# Designing a minibinder against AER142Wp

The binder covers a surface built largely from loops, with small contributions from helices and a strand, on AER142Wp from Eremothecium. It reaches this surface mainly through its third and fourth helices.

Target sequence: MSQKALGEFFGPRTVYFVIGKVYQKGHFANRIVEWFVRRELPVVPVSPHGGAMTVASNAERTLQIQPDLRSAIDALAGSDYENVSVVFVTPPAVSLTLLSELRELRLPLRGVWFQPGAWDSKCTQYGETGLGLPANRVITDCVLVNGDMNYQRSQVKL

Starting binder, 87 residues: NIKIDNIKDIKDKKTVKKLLKEIIKEYKEKYKKGEPLLLSEIINVEDEEVKKSKLGKLVSNFYEYLPWIIKKGDEDFVIDQFIDIYF

In silico complex, binder last:
């Protein structure tokens, strides 16, 4: 098994934010939200576009898209969660701005996951030095390819 | 050799995909010879309109990924995600 797929992005009592063009059917951000829904993982789609999105699983489901990080956090009110992990499907400059916002909001972060094209060295450096995340919680990979391996291994540790 | 003369005018995803594939091909060929591929060989790094363009930003970021892409494999899947994020 590749050690690159082993990370601590997934964990107990964790909610997942997916940030990007989640409203556009067929785009990777939309497909990644679907990936979480099909696995019954608690996911919050985030985009300034707002609105709603549909996901095909056993049945069609409608999810509300939160327009910003504050709204996404507010949507978790009353939920039994300890921390948040974030998937970035955004250009690197946008990803970096969002990382700065996560720090300012003092969100209890578990991990960050950058899709191909969503990161540069500034983003990964900020995750480690600016947010203080260990390297195995700053992921540069594709959820659709290695998300299952990462998720399954997090469950075995129990 | 790959030099993109009209980078600011290219908005067709299929053409962008072809260009990114050519960048990977040229990178691999030079890598085998122990030669670097310079970003200035691909785009005009001094042109402000190129620097501001979506494609210019995409190519510049993709260029930094080349060592990672070679190790990862599945280059078409990586290219598709770059295009999706930027376009």
């Amino acid at each position: 098994m590749s050690q690159k797929a082993l990370g601590e992005f997934f964990g107990p009592r964790t909610v997942y934010f997916v940030i990007g063009k989640v409203y556009q059917k067929g785009h990777f951000a939309n497909r990644i939200v679907e990936w979480f829904v099909r696995r019954e993982l608690p996911v919050v789609p985030v985009s300034p576009h707002g609105g709603a999105m549909t996901v095909a699983s056993n049945a069609e489901r409608t999810l509300q898209i939160q327009p910003d990080l504050r709204s996404a956090i507010d949507a978790l009110a009353g939920s039994d969660y300890e921390n948040v992990s974030v998937v970035f499907v955004t250009p690197p400059a946008v990803s970096l701005t969002l990382l700065s916002e996560l720090r300012e909001l003092r969100l209890p972060l578990r991990g960050v996951w950058f899709q191909p094209g969503a990161w540069d060295s500034k983003c990964t450096q900020y995750g480690e030095t600016g947010l203080g995340l260990p390297a195995n919680r700053v992921i540069t990979d594709c959820v659709l390819v290695n998300g299952d391996m990462n998720y399954q291994r997090s469950q075995v540790k129990l | 050799n790959i030099k993109i003369d009209n980078i600011k005018d290219i908005k067709d995803k299929k053409t962008v995909k072809k260009l990114l594939k050519e960048i990977i091909k040229e990178y691999k060929e030079k890598y085998k010879k122990g030669e670097p591929l310079l970003l200035s060989e691909i785009i005009n790094v001094e042109d402000e309109e190129v620097k501001k363009s979506k494609l210019g930003k995409l190519v510049s970021n993709f260029y930094e990924y080349l060592p990672w892409i070679i190790k990862k494999g599945d280059e078409d899947f990586v290219i598709d995600q770059f295009i999706d994020i930027y376009f």

All structures and binding outcomes here are computed, not measured. Each mutant carries replacements in the binder and is compared with the reference, the best design so far.

## Gln81→Val

Gln81, in helix 4, rests on target Phe28 and Pro116 and hydrogen-bonds to Gln115. Is valine here a gain, a loss or a wash?

A predicted loss. Valine keeps the packing but cannot form the hydrogen bond, which probably explains the drop.

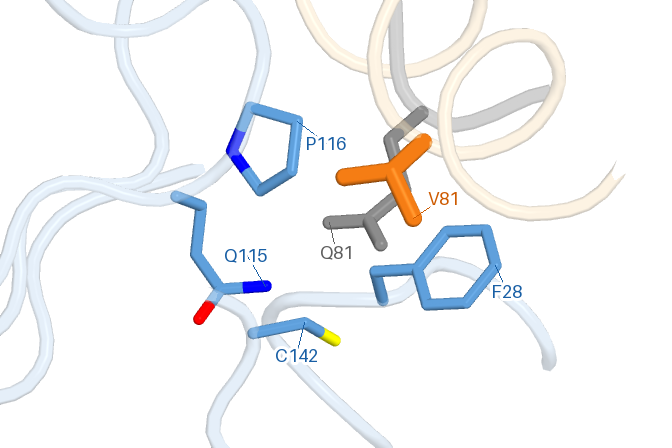
Gln81→Val beside target Phe28, Gln115 and Pro116, with the old side chain gray, the new one orange and target residues blue. These views use one predicted model apiece and draw its polar contacts as dashes; the text goes by what most predictions agree on, which may be fewer bonds.

## Phe82→Leu/Asp84→Ala

In helix 4, Phe82 lies against target Pro116 and Gly117, while Asp84 touches and hydrogen-bonds to His27 and Phe28. Say we make both replacements: how does binding change?

It is predicted to weaken. Both new residues keep their packing partners, but the bond to target Phe28's backbone disappears, and binder Trp68 leaves Pro116. Either replacement could be responsible.

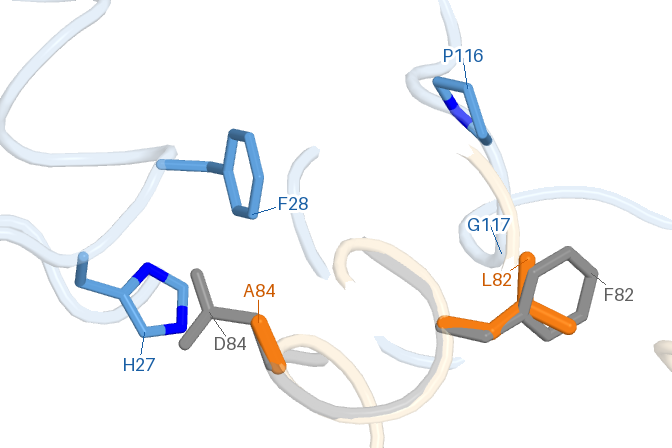
Phe82→Leu/Asp84→Ala near target His27, Phe28, Pro116 and Gly117.

## Asp74→Phe

Asp74, in the loop between helices 3 and 4, has no lasting target contact. Would phenylalanine be a step backward?

No, it is a large predicted step forward, and this mutant becomes the reference. The ring settles on target Cys142 and Val145, probably burying nonpolar surface that aspartate leaves uncovered. Binder Trp68 gains packing and a hydrogen bond with target Thr140, while binder Phe77 loses Leu144.

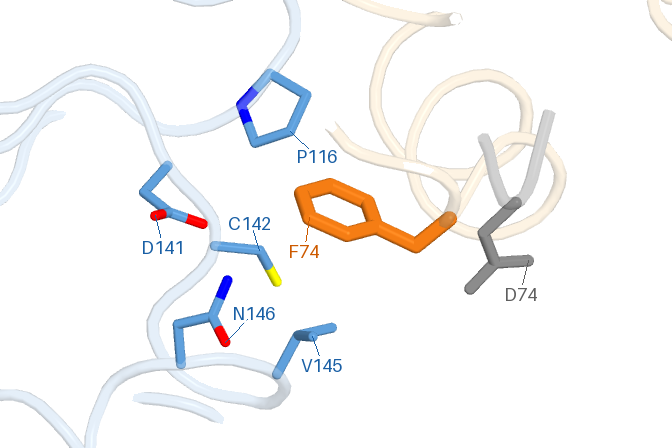
Asp74→Phe beside target Cys142 and Val145.

## Phe82→Gln

Phe82 covers target Pro116 and Gly117. Should glutamine here go into affinity maturation?

No; predicted binding falls sharply. The mutant cannot be placed reliably on the target, so its contacts are unknown. A polar amide is plausibly a poor substitute for a flat ring against proline and glycine.

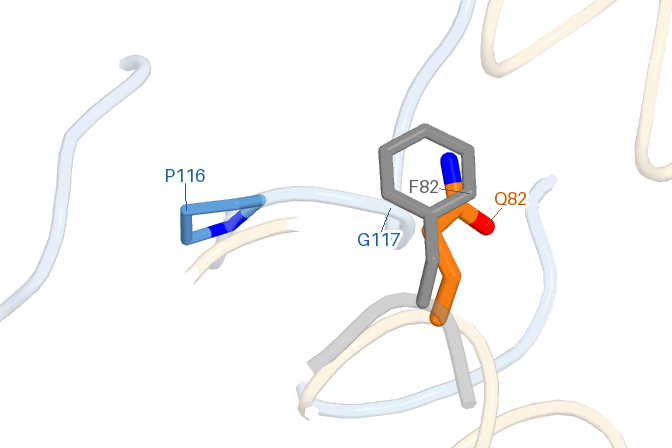
Phe82→Gln with target Pro116 and Gly117.

## Asp84→Tyr

Asp84 sits against target His27 and Phe28, with a hydrogen bond to each. A colleague expects tyrosine to bind more poorly. Do the predictions agree?

No, modelled binding is comparable, and Asp84 stays. Tyrosine trades those bonds for ones to target Gln24 and the Lys21 backbone, and also reaches Val89. Elsewhere, binder Phe87 loses its bond to Lys21 and binder Trp68 gains one to Thr140's backbone. The exchanges seem to cancel.

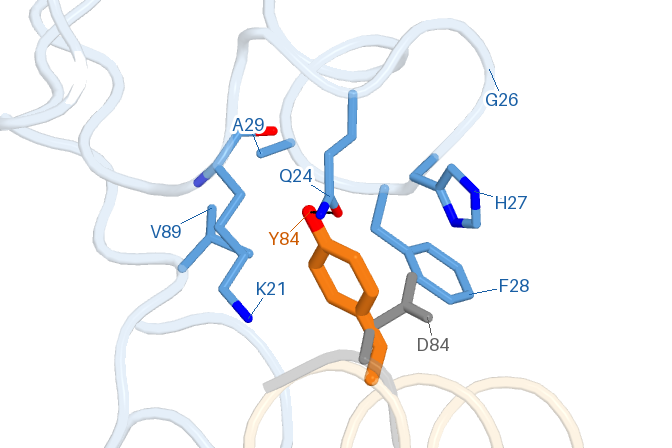
Asp84→Tyr among target Lys21, Gln24, His27, Phe28 and Val89.

## Tyr65→Gln

Tyr65, in helix 3, packs against target Pro116, Gly117 and Trp119, hydrogen-bonding to the last two. Is glutamine a gain, a loss or a wash?

A predicted gain, and the new reference. Glutamine touches only target Trp119, while binder Phe77 regains Leu144. The contacts do not readily explain the improvement.

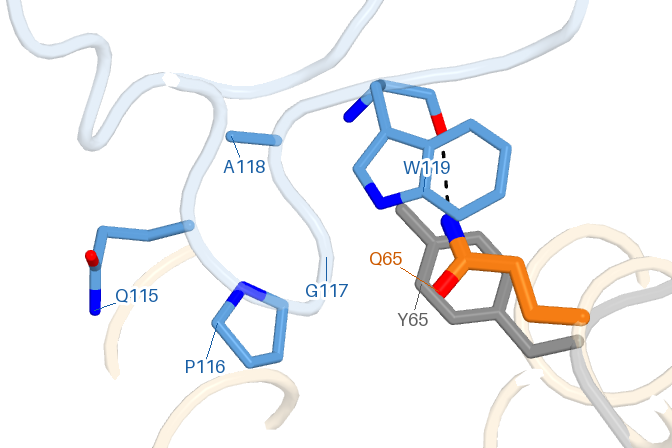
Tyr65→Gln beside target Pro116, Gly117 and Trp119.

## Ile10→Tyr/Phe77→Ile

Ile10 is a loop residue without steady target contact; Phe77, in helix 4, touches target Phe28, Cys142, Leu144 and Val145. Say we introduce this pair: what happens to binding?

It is predicted to improve, and both replacements join the reference. Tyr10 makes no steady contact either, and Ile77 keeps only target Phe28 and Val145. Isoleucine may fit better near binder Phe74, but neither replacement can be credited alone.

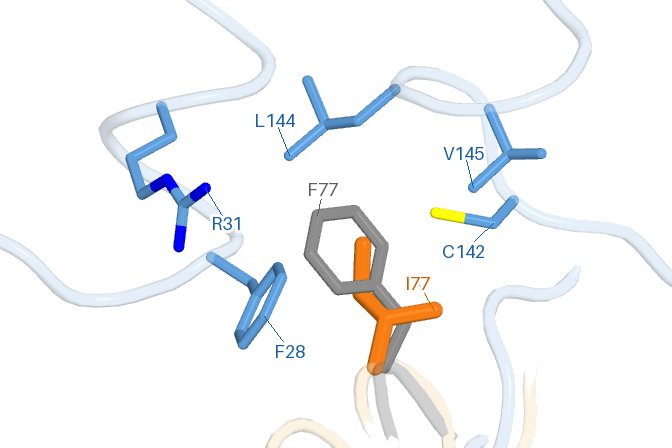
Phe77→Ile near target Phe28, Cys142, Leu144 and Val145.

## Lys72→Arg/Phe82→Gly

Lys72, in helix 3, forms a salt bridge with target Asp141 and hydrogen-bonds to Thr140's backbone. Phe82 covers target Pro116 and Gly117. Would this pair be a step backward?

Yes, predicted binding worsens, so neither is kept. Arginine preserves both of lysine's interactions, whereas glycine loses its hold on the target and neighboring contacts rearrange. The missing ring is the likelier cause, though this mutant cannot separate the two.

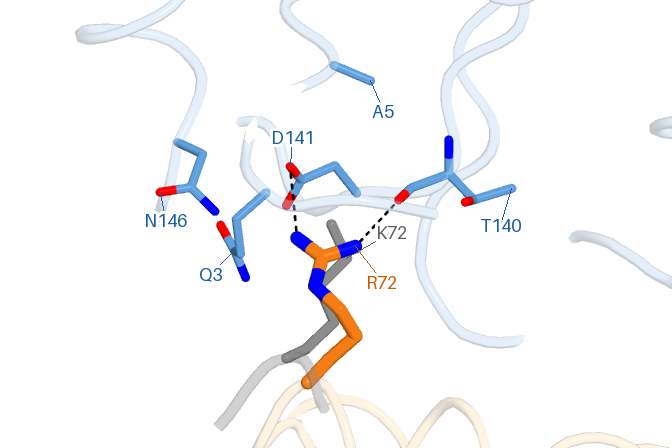
Lys72→Arg beside target Thr140 and Asp141.

## Phe74→Val

The loop residue Phe74 rests on target Cys142 and Val145. Should valine go into affinity maturation?

No; it is expected to undermine binding. Valine is nonpolar but apparently too short to hold either partner. Hydrogen bonds from binder Asn61 to target Trp119, and from binder Trp68 and Lys72 to Thr140, also vanish.

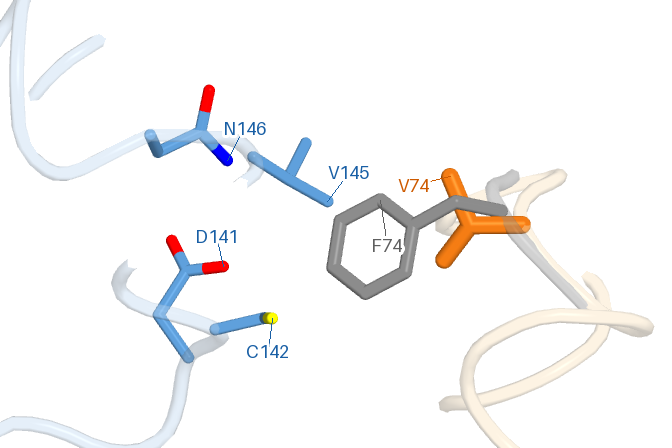
Phe74→Val near target Cys142 and Val145.

## Phe74→Asp/Ile77→Phe

Phe74 touches target Cys142 and Val145, and Ile77 touches Phe28 and Val145. A colleague thinks restoring both starting residues weakens binding. Do the predictions agree?

Yes, modelled binding is weaker. Phe77 recovers target Cys142 and Leu144, but Asp74 has no steady partner, and binder Asn61 and Lys72 each lose a hydrogen bond. Given the earlier Asp74→Phe result, losing that ring probably contributes.

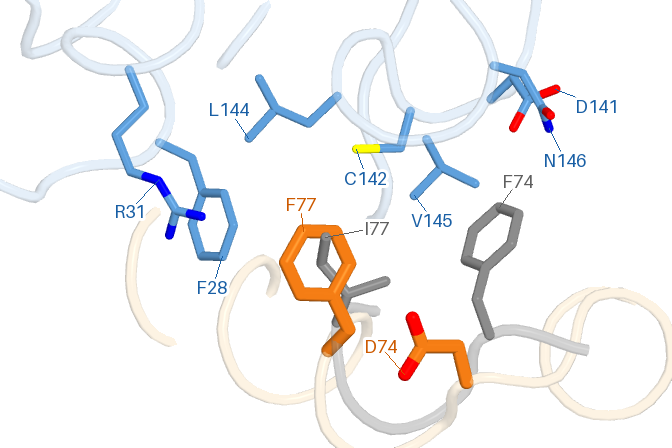
Phe74→Asp/Ile77→Phe near target Phe28, Cys142, Leu144 and Val145.

## Phe82→Leu

Here only Phe82, over target Pro116 and Gly117, changes. Is leucine a gain, a loss or a wash?

A large predicted loss. Leucine keeps target Gly117 but loses Pro116, and binder Lys72, Ile77 and Asp84 each give up an interaction. Being nonpolar seems insufficient: the broad aromatic face probably helps seat the helix.

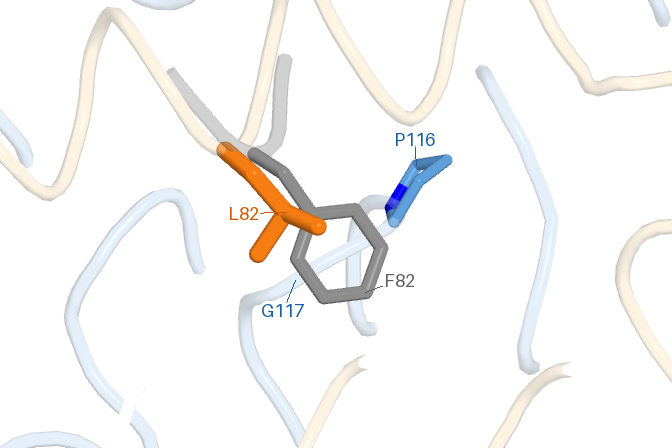
Phe82→Leu beside target Pro116 and Gly117.

## Lys72→Asn

Lys72 pairs with target Asp141 and bonds to Thr140's backbone. Say we put asparagine here: how does binding respond?

It drops steeply in the prediction. Shorter and uncharged, asparagine keeps neither interaction, and binder Trp68 comes away from target Trp119 and Thr140. The long, positive side chain likely anchors this part of helix 3.

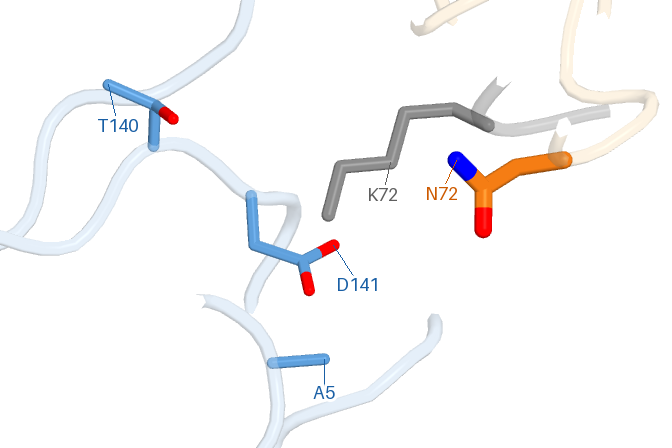
Lys72→Asn near target Thr140 and Asp141.

## Asp84→Thr

Asp84 packs against and hydrogen-bonds to target His27 and Phe28. Would threonine be a step backward?

No, predicted binding stands about still, and the reference is unchanged. Threonine retains the packing without either hydrogen bond, suggesting that those bonds add little.

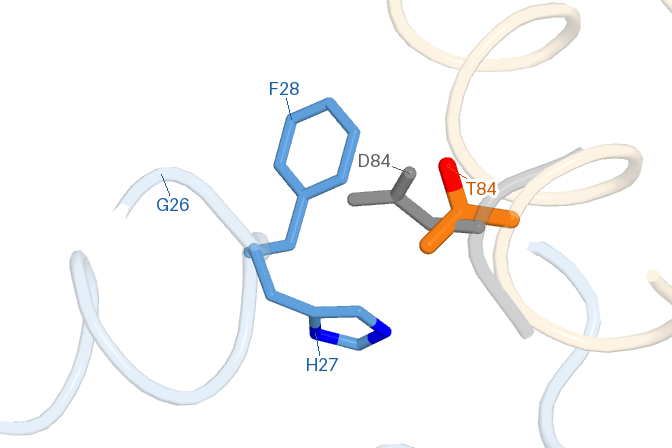
Asp84→Thr beside target His27 and Phe28.

## Phe74→Glu

Phe74 covers target Cys142 and Val145. Should glutamate go into affinity maturation?

No; it is predicted to weaken binding. Glutamate reaches target Val145 but not Cys142, and binder Asn61 and Lys72 each lose a hydrogen bond. A carboxylate probably suits this nonpolar patch poorly, especially near target Asp141.

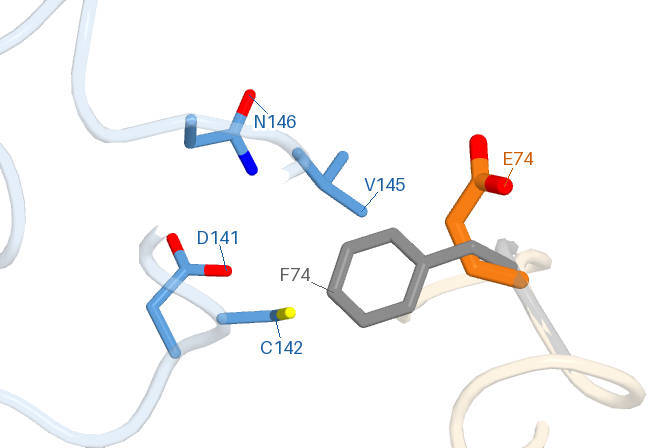
Phe74→Glu near target Asp141, Cys142 and Val145.

## Gln81→His

Gln81 touches target Phe28 and Pro116 and hydrogen-bonds to Gln115. A colleague expects histidine to bind more poorly. Is that borne out?

No, computed binding is comparable, and Gln81 stays. Histidine preserves the packing and, unlike valine, the hydrogen bond, supporting a role for that bond. Binder Phe82 loses target Pro116 here without evident cost, so that contact alone cannot explain the ring's value.

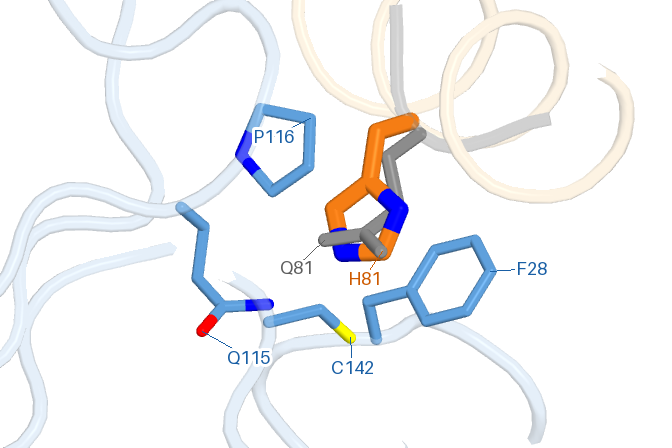
Gln81→His beside target Phe28, Gln115 and Pro116.

## Asp80→Glu/Asp84→Ser

Both helix 4 aspartates touch target Phe28; Asp84 also contacts His27 and hydrogen-bonds to both. Is this pair a gain, a loss or a wash?

A predicted wash, and neither is kept. Glu80 and Ser84 still touch target Phe28, while position 84 loses His27 and its hydrogen bonds. This edge of the interface appears tolerant.

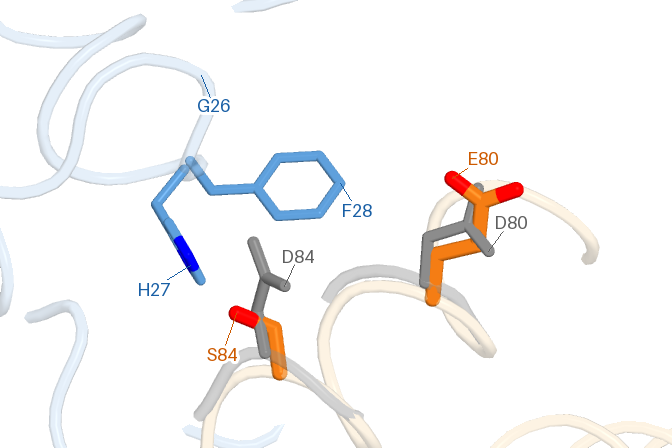
Asp80→Glu/Asp84→Ser near target His27 and Phe28.

## What the target favors

The best design carries Ile10→Tyr/Tyr65→Gln/Asp74→Phe/Phe77→Ile. Its interface is modelled with confidence, and its predicted binding is far better than the starting binder's.

Final sequence: NIKIDNIKDYKDKKTVKKLLKEIIKEYKEKYKKGEPLLLSEIINVEDEEVKKSKLGKLVSNFYEQLPWIIKKGFEDIVIDQFIDIYF

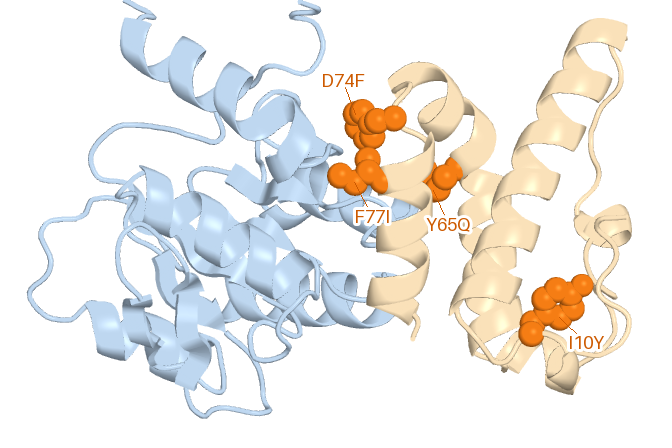
The final complex, with the target pale blue, the binder pale orange and side chains that differ from the start as orange spheres.

The predictions favor phenylalanine at binder position 74, over target Cys142 and Val145, and at 82, over Pro116 and Gly117. They also favor a long, positive side chain at 72 facing target Asp141, and a hydrogen-bonding one at 81, glutamine or histidine, facing Gln115.

Glutamine is preferred to tyrosine at binder position 65, while Ile77 is supported only together with Tyr10. Position 84 accepts varied side chains. Binder Trp68 and Ile85 pack broadly against the target but remain untested.

The models argue against small or acidic residues at binder position 74, giving up the ring at 82, a short neutral residue at 72, and removing the polar group at 81.